User: The target is antitoxin HigA.

Target sequence: MKSQTLDALDALMTDDELAQAKAKAESMLFELNLAEFRRIVQKSQTEVADIMGVKQPTVANLEKNGKDVKLLSLKRYIEALGGKLRLDVELPDGTHRGLDI

Starting minibinder: SEPRFDETTEPLPGGRQRVRYVVESPDRDPLSQLERFAVALVGRAMADAPDAELRLRLAGHRLIVDYERPV

All structures, and every gain, loss or tie in binding, are computed rather than measured.

The first step changes the binder by Leu56Met and Leu58Tyr. Would you keep this variant or drop it?

Reply: Keep it; predicted binding improves, and it becomes the template. On the third strand, Met56 retains leucine's contacts with target Met28, Leu29 and Leu32. Leu58 only grazes target Leu32, whereas Tyr58 lies against Leu32, Asn33 and Glu36 and hydrogen-bonds to Asn33. Tyrosine's reach and hydroxyl plausibly help, though either change could be responsible.

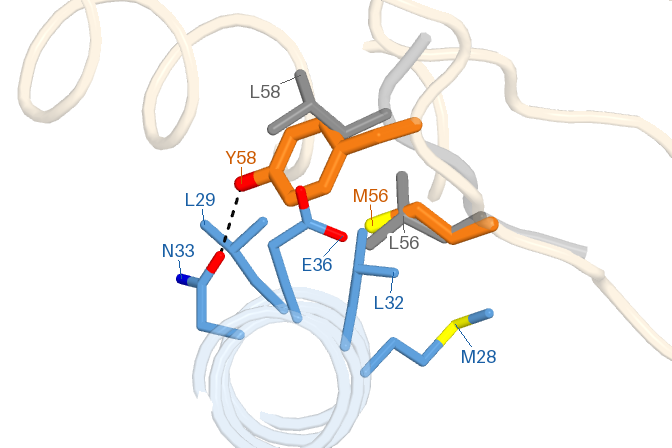
Leu56Met and Leu58Tyr, old side chains gray and new orange, with target Met28, Leu29, Leu32, Asn33 and Glu36 in blue. In every panel, a dashed line is a polar contact in that particular model; only those that persist from model to model count as bonds in the text.

User: Does Phe5Gln with Arg57Trp make a weaker or stronger partner?

Reply: Weaker, the prediction suggests. Phe5 pairs its first-strand backbone with target Gln4 and contacts Thr5 and Leu9. Gln5 trades these for a backbone hydrogen bond to target Ser3, so lost hydrophobic contact may be the cost. Binder position 57 stays peripheral.

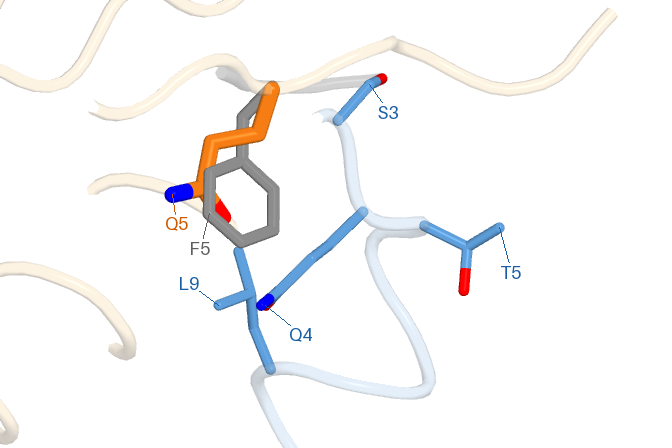
Phe5Gln with target Ser3, Gln4, Thr5 and Leu9.

User: Is Arg4Phe with Arg57Leu likely to hurt the interaction?

Reply: No, predicted binding stays about the same, and ties leave the template unchanged. Phe4 still touches target Ser3 but loses arginine's hydrogen bonds to it, which seem dispensable or compensated. Leu57, like arginine, only skims target Leu32.

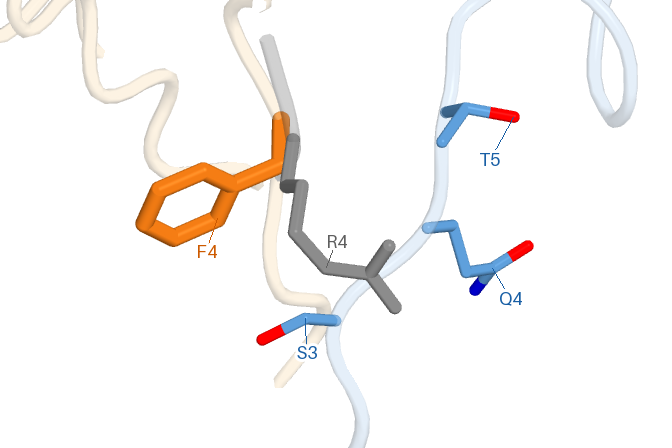
Arg4Phe beside target Ser3, Gln4 and Thr5.

User: Would you keep Phe37Asp with Val39Ala?

Reply: Drop it; modelled binding suffers. In the helix, Phe37 covers target Leu6 and Leu9, while charged Asp37 hardly reaches Leu6. Ala39 keeps target Lys22 but loses Ala25. Both remove hydrophobic surface, a likely cause.

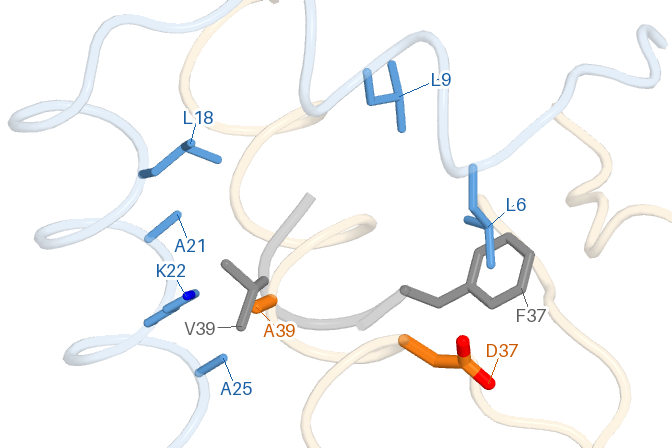
Phe37Asp and Val39Ala with target Leu6, Leu9, Lys22 and Ala25.

User: Is the variant with Glu7Asp and Leu63His weaker or stronger?

Reply: Weaker, by prediction. Asp7 rests against target Met1, which glutamate only brushes. On the fourth strand, His63 swaps a faint contact with target Leu32 for one with Leu29. These contacts don't readily explain the decline.

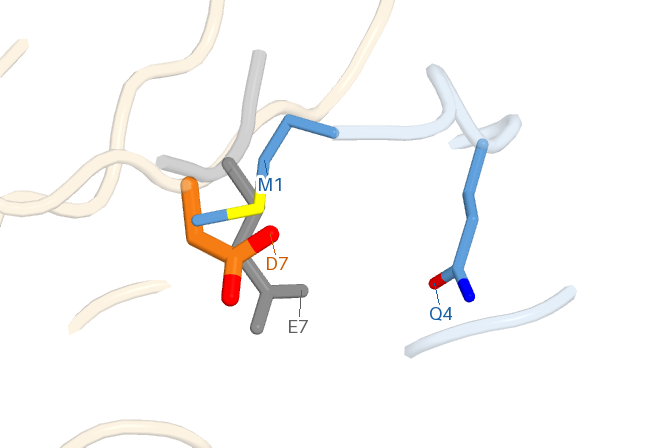
Glu7Asp near target Met1 and Gln4.

User: Would Glu7Lys with Leu41Pro hurt?

Reply: No, binding is expected to stay similar. Lys7 remains marginal, near target Met1. Pro41 contacts target Leu6 instead of Leu9. Proline often disrupts helices, but this pair shows no net penalty.

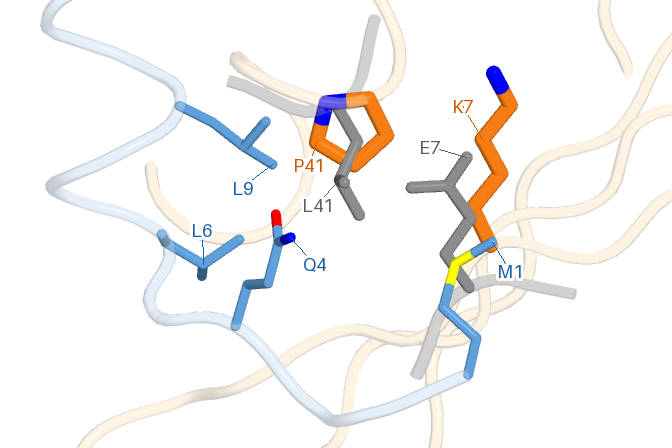
Glu7Lys and Leu41Pro with target Met1, Gln4, Leu6 and Leu9.

User: Keep or drop Asp6Asn with Gly43Ile?

Reply: Drop it; computed binding falls. Asn6 preserves the hydrogen bond to target Ser3's backbone and adds contact with Met1 and Lys2. Ile43 meets target Met13, Leu18 and Ala21, where glycine scarcely registers. The added contacts don't explain the loss, though isoleucine might crowd the helix against the target.

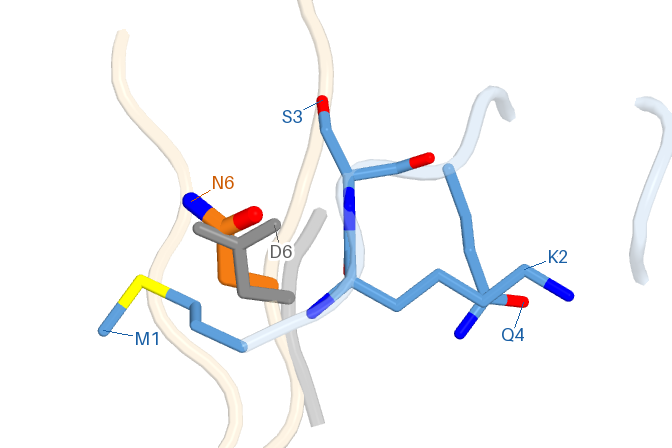
Asp6Asn with target Met1, Lys2, Ser3 and Gln4.

User: Does Met56Gly with Tyr58Ile give a weaker or stronger partner?

Reply: Far weaker, in the prediction. The binder cannot be placed reliably, so its new contacts are unknown. The template's side chains here cover target Met28, Leu29, Leu32, Asn33 and Glu36. Removing one and shrinking the other probably strips that cover, and glycine may loosen the strand.

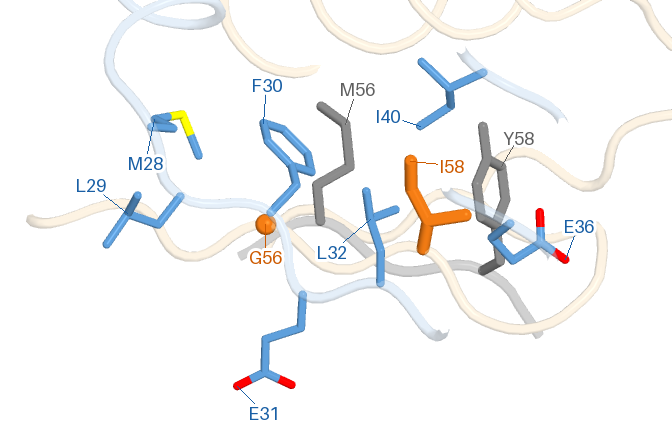
Met56Gly and Tyr58Ile with target Met28, Leu29, Leu32 and Glu36.

User: Is Arg4Phe with Leu54Glu likely to do harm?

Reply: No, modelled binding is roughly level. Phe4 again gives up hydrogen bonds to target Ser3. In a loop, Leu54 leans on target Lys24 and Met28, while Glu54 forms a salt bridge with that lysine, possibly an even trade.

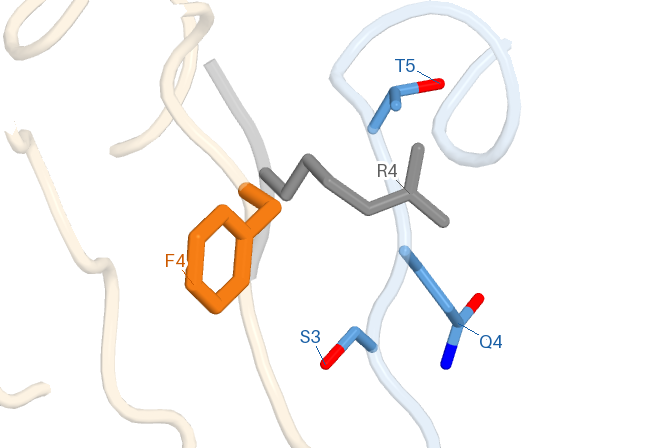
Arg4Phe with target Ser3, Gln4 and Thr5.

User: Would you keep Pro3His with Tyr58Phe?

Reply: Either way; predicted binding hardly shifts, so the template stands. His3 gains a backbone hydrogen bond with target Leu6. Phe58, lacking the hydroxyl, keeps target Leu32 but loses Asn33 and Glu36. The effects may cancel, or both may be small.

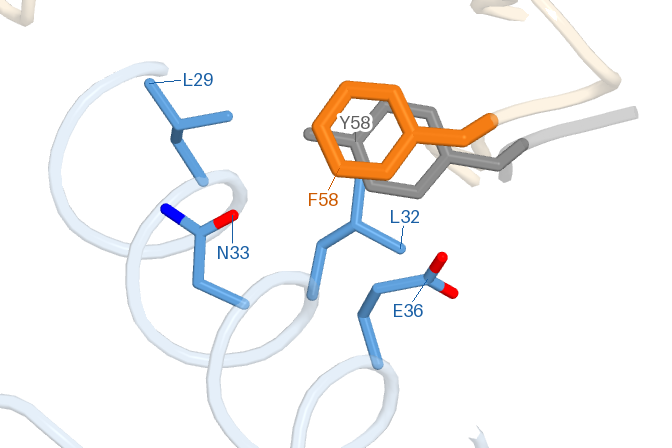
Tyr58Phe beside target Leu32, Asn33 and Glu36.

User: Weaker or stronger with Met46Asp and Leu63Val?

Reply: Weaker, as modelled. The helix's Met46 lies along target Gln20, Ala21 and Lys24, whereas Asp46 offers only a salt bridge to Lys24. Val63 loses leucine's faint target contact. Lost methionine packing or a disturbed fourth strand could be responsible.

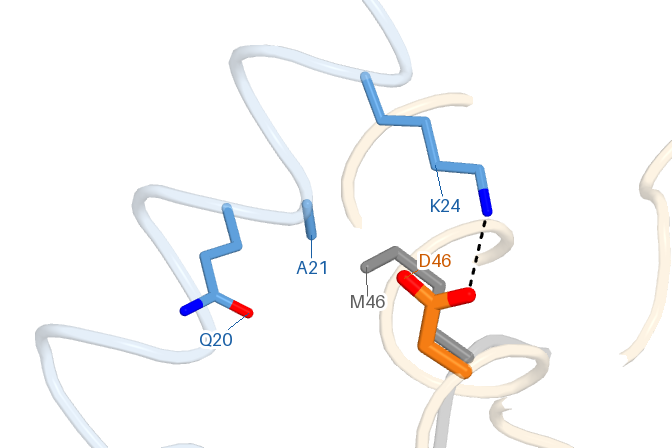
Met46Asp with target Gln20, Ala21 and Lys24.

User: Would Arg4Gln with Asp6Ser hurt the interaction?

Reply: No, it is predicted to stay much the same. Both positions lose hydrogen bonds to target Ser3. Gln4 still touches target Ser3 and Gln4, and Ser6 meets target Met1, suggesting that these strand positions are tolerant.

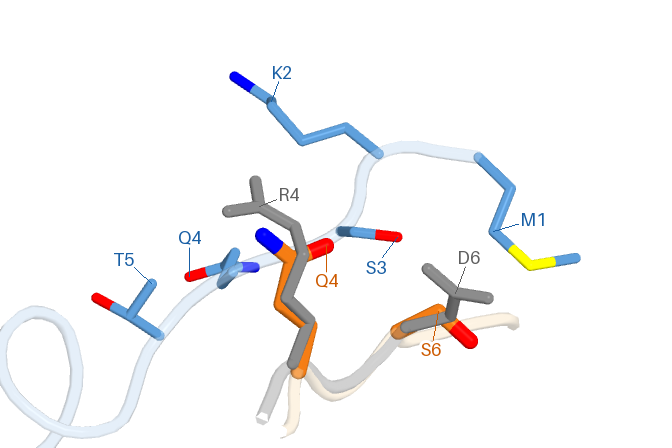
Arg4Gln and Asp6Ser with target Met1 through Thr5.

User: Keep or drop Arg44Lys with Leu63Pro?

Reply: Drop it; predicted binding suffers. Lys44 touches target Leu9 as arginine does, and Pro63 makes no lasting target contact. Every variant replacing Leu63 fares worse, hinting that it supports the binder's fold, although none changes it alone.

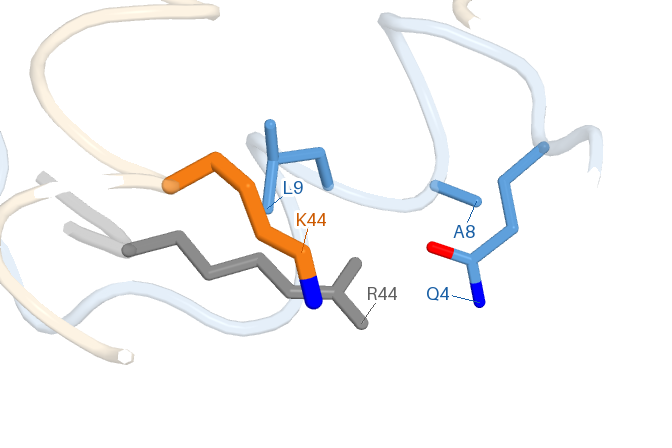
Arg44Lys near target Gln4, Ala8 and Leu9.

User: Is the Glu7Gly and Met56Leu variant weaker or stronger?

Reply: Weaker, the computation suggests. Leu56 meets target Met28, Leu29 and Leu32 just as methionine does, and Gly7 remains marginal. Binder Arg44 loses target Leu9, but the contacts explain little. Methionine may fit better, or glycine may destabilize the first strand.

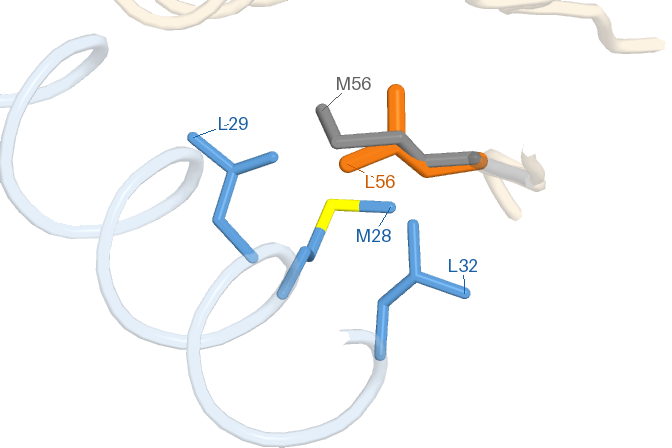
Met56Leu with target Met28, Leu29 and Leu32.

User: Is Phe37Met with Leu41Phe likely to hurt?

Reply: No, expected binding is about the same. Both positions let go of target Leu9, but Met37 holds on to target Leu6. Unlike aspartate, methionine stays hydrophobic, which may be enough there.

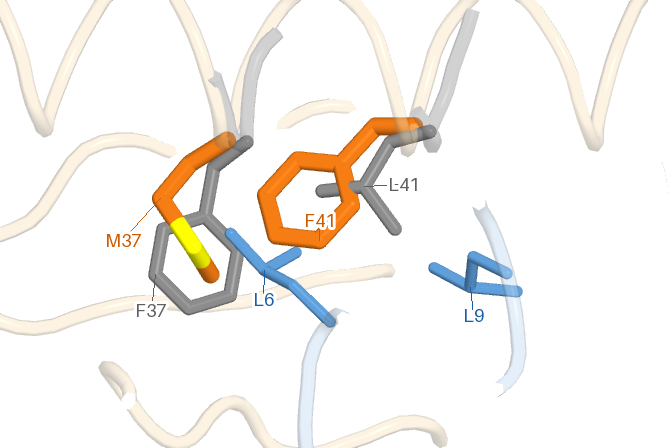
Phe37Met and Leu41Phe with target Leu6 and Leu9.

User: Would you keep Pro30Ser with Arg44Lys?

Reply: Keep it; computed binding improves, and both changes enter the template. Loop position 30 has no persistent target contact before or after, and Lys44 retains target Leu9. Elsewhere, binder Phe5 gains target Leu6, while Ala40 and Leu41 lose target Leu9. The changed residues' own contacts don't explain the gain.

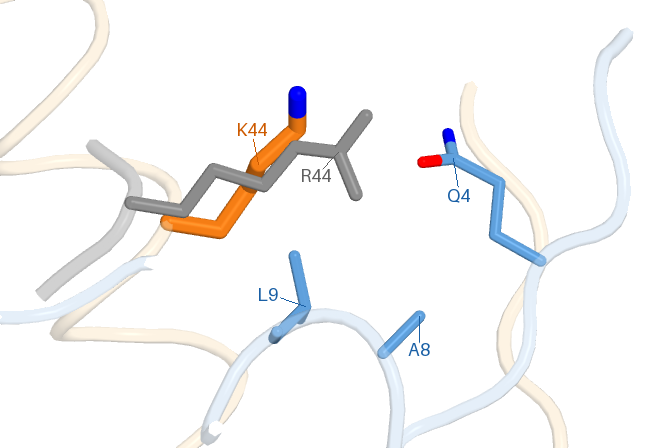
Arg44Lys with target Gln4, Ala8 and Leu9.

User: Weaker or stronger with Ala38Leu and Lys44Arg?

Reply: Far weaker, by prediction. Ala38 sits just within reach of target Ala25 and Leu29, while Leu38 presses on Leu29. Arg44 still meets target Leu9, but binder Pro3 loses its backbone bond to target Leu6. Since earlier templates tolerate arginine, I suspect that bulk at 38 displaces the helix, though the reversal may contribute.

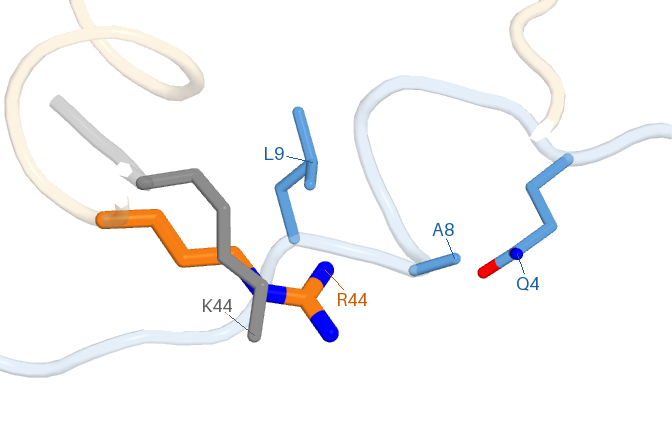
Lys44Arg beside target Gln4, Ala8 and Leu9.

User: Would Val22Ala with Ala40Leu hurt?

Reply: No, it is predicted to help, and both changes join the template. Ala40 touches only target Leu6, whereas Leu40 also reaches Asp10 and Met13, plausibly filling spare room beside the helix. Binder position 22, on the second strand, has no stable target contact either way, but could act through the fold.

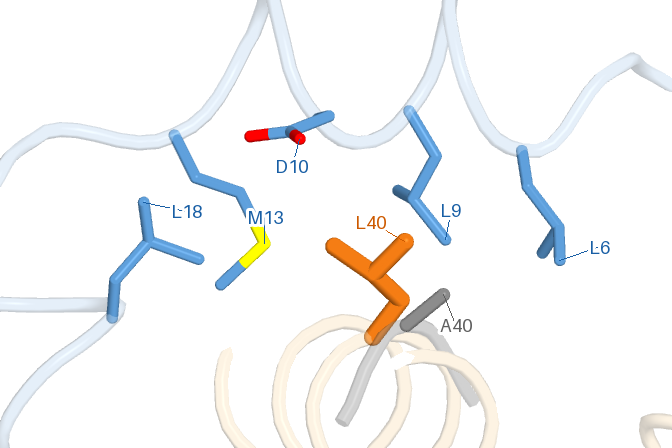
Ala40Leu with target Leu6, Asp10 and Met13.

User: Which design is best overall?

Reply: The latest template, predicted to bind far better than the start. It carries Val22Ala, Pro30Ser, Ala40Leu, Arg44Lys, Leu56Met and Leu58Tyr.

Final sequence: SEPRFDETTEPLPGGRQRVRYAVESPDRDSLSQLERFAVLLVGKAMADAPDAELRMRYAGHRLIVDYERPV

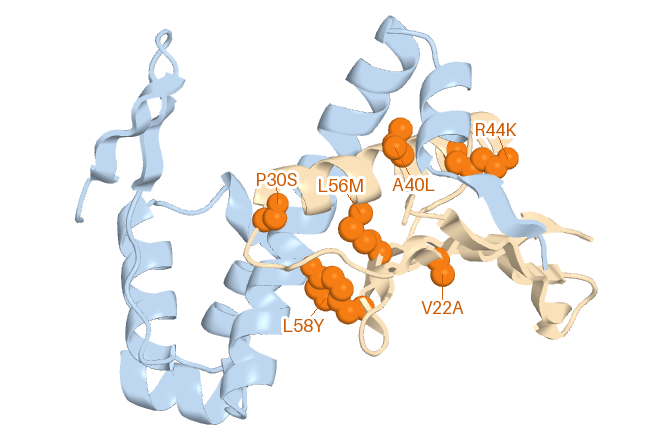
The final complex, target pale blue and binder pale orange, with side chains that differ from the start as orange spheres.

User: What does this target want from a binder?

Reply: The predictions favor a first strand whose backbone, at positions 5 and 7, pairs with target Gln4 and Lys2, with Phe5 against target Leu6 and Leu9. The side chain at binder position 4 can vary.

Along the helix, they favor hydrophobic residues: phenylalanine or methionine at 37 for target Leu6, leucine at 40 reaching target Met13, and Val39, Val42 and Met46 along target Gln20 to Ala25. Lysine at 44 sits against target Leu9. On the third strand, they favor methionine at 56 over target Met28, Leu29 and Leu32, beside an aromatic ring at 58.

They argue against bulk at binder positions 38 and 43, aspartate at 37 or 46, glutamine at 5, trimming 56 and 58 together, and replacing Leu63. Because the changes come in pairs, each single-residue preference remains an inference.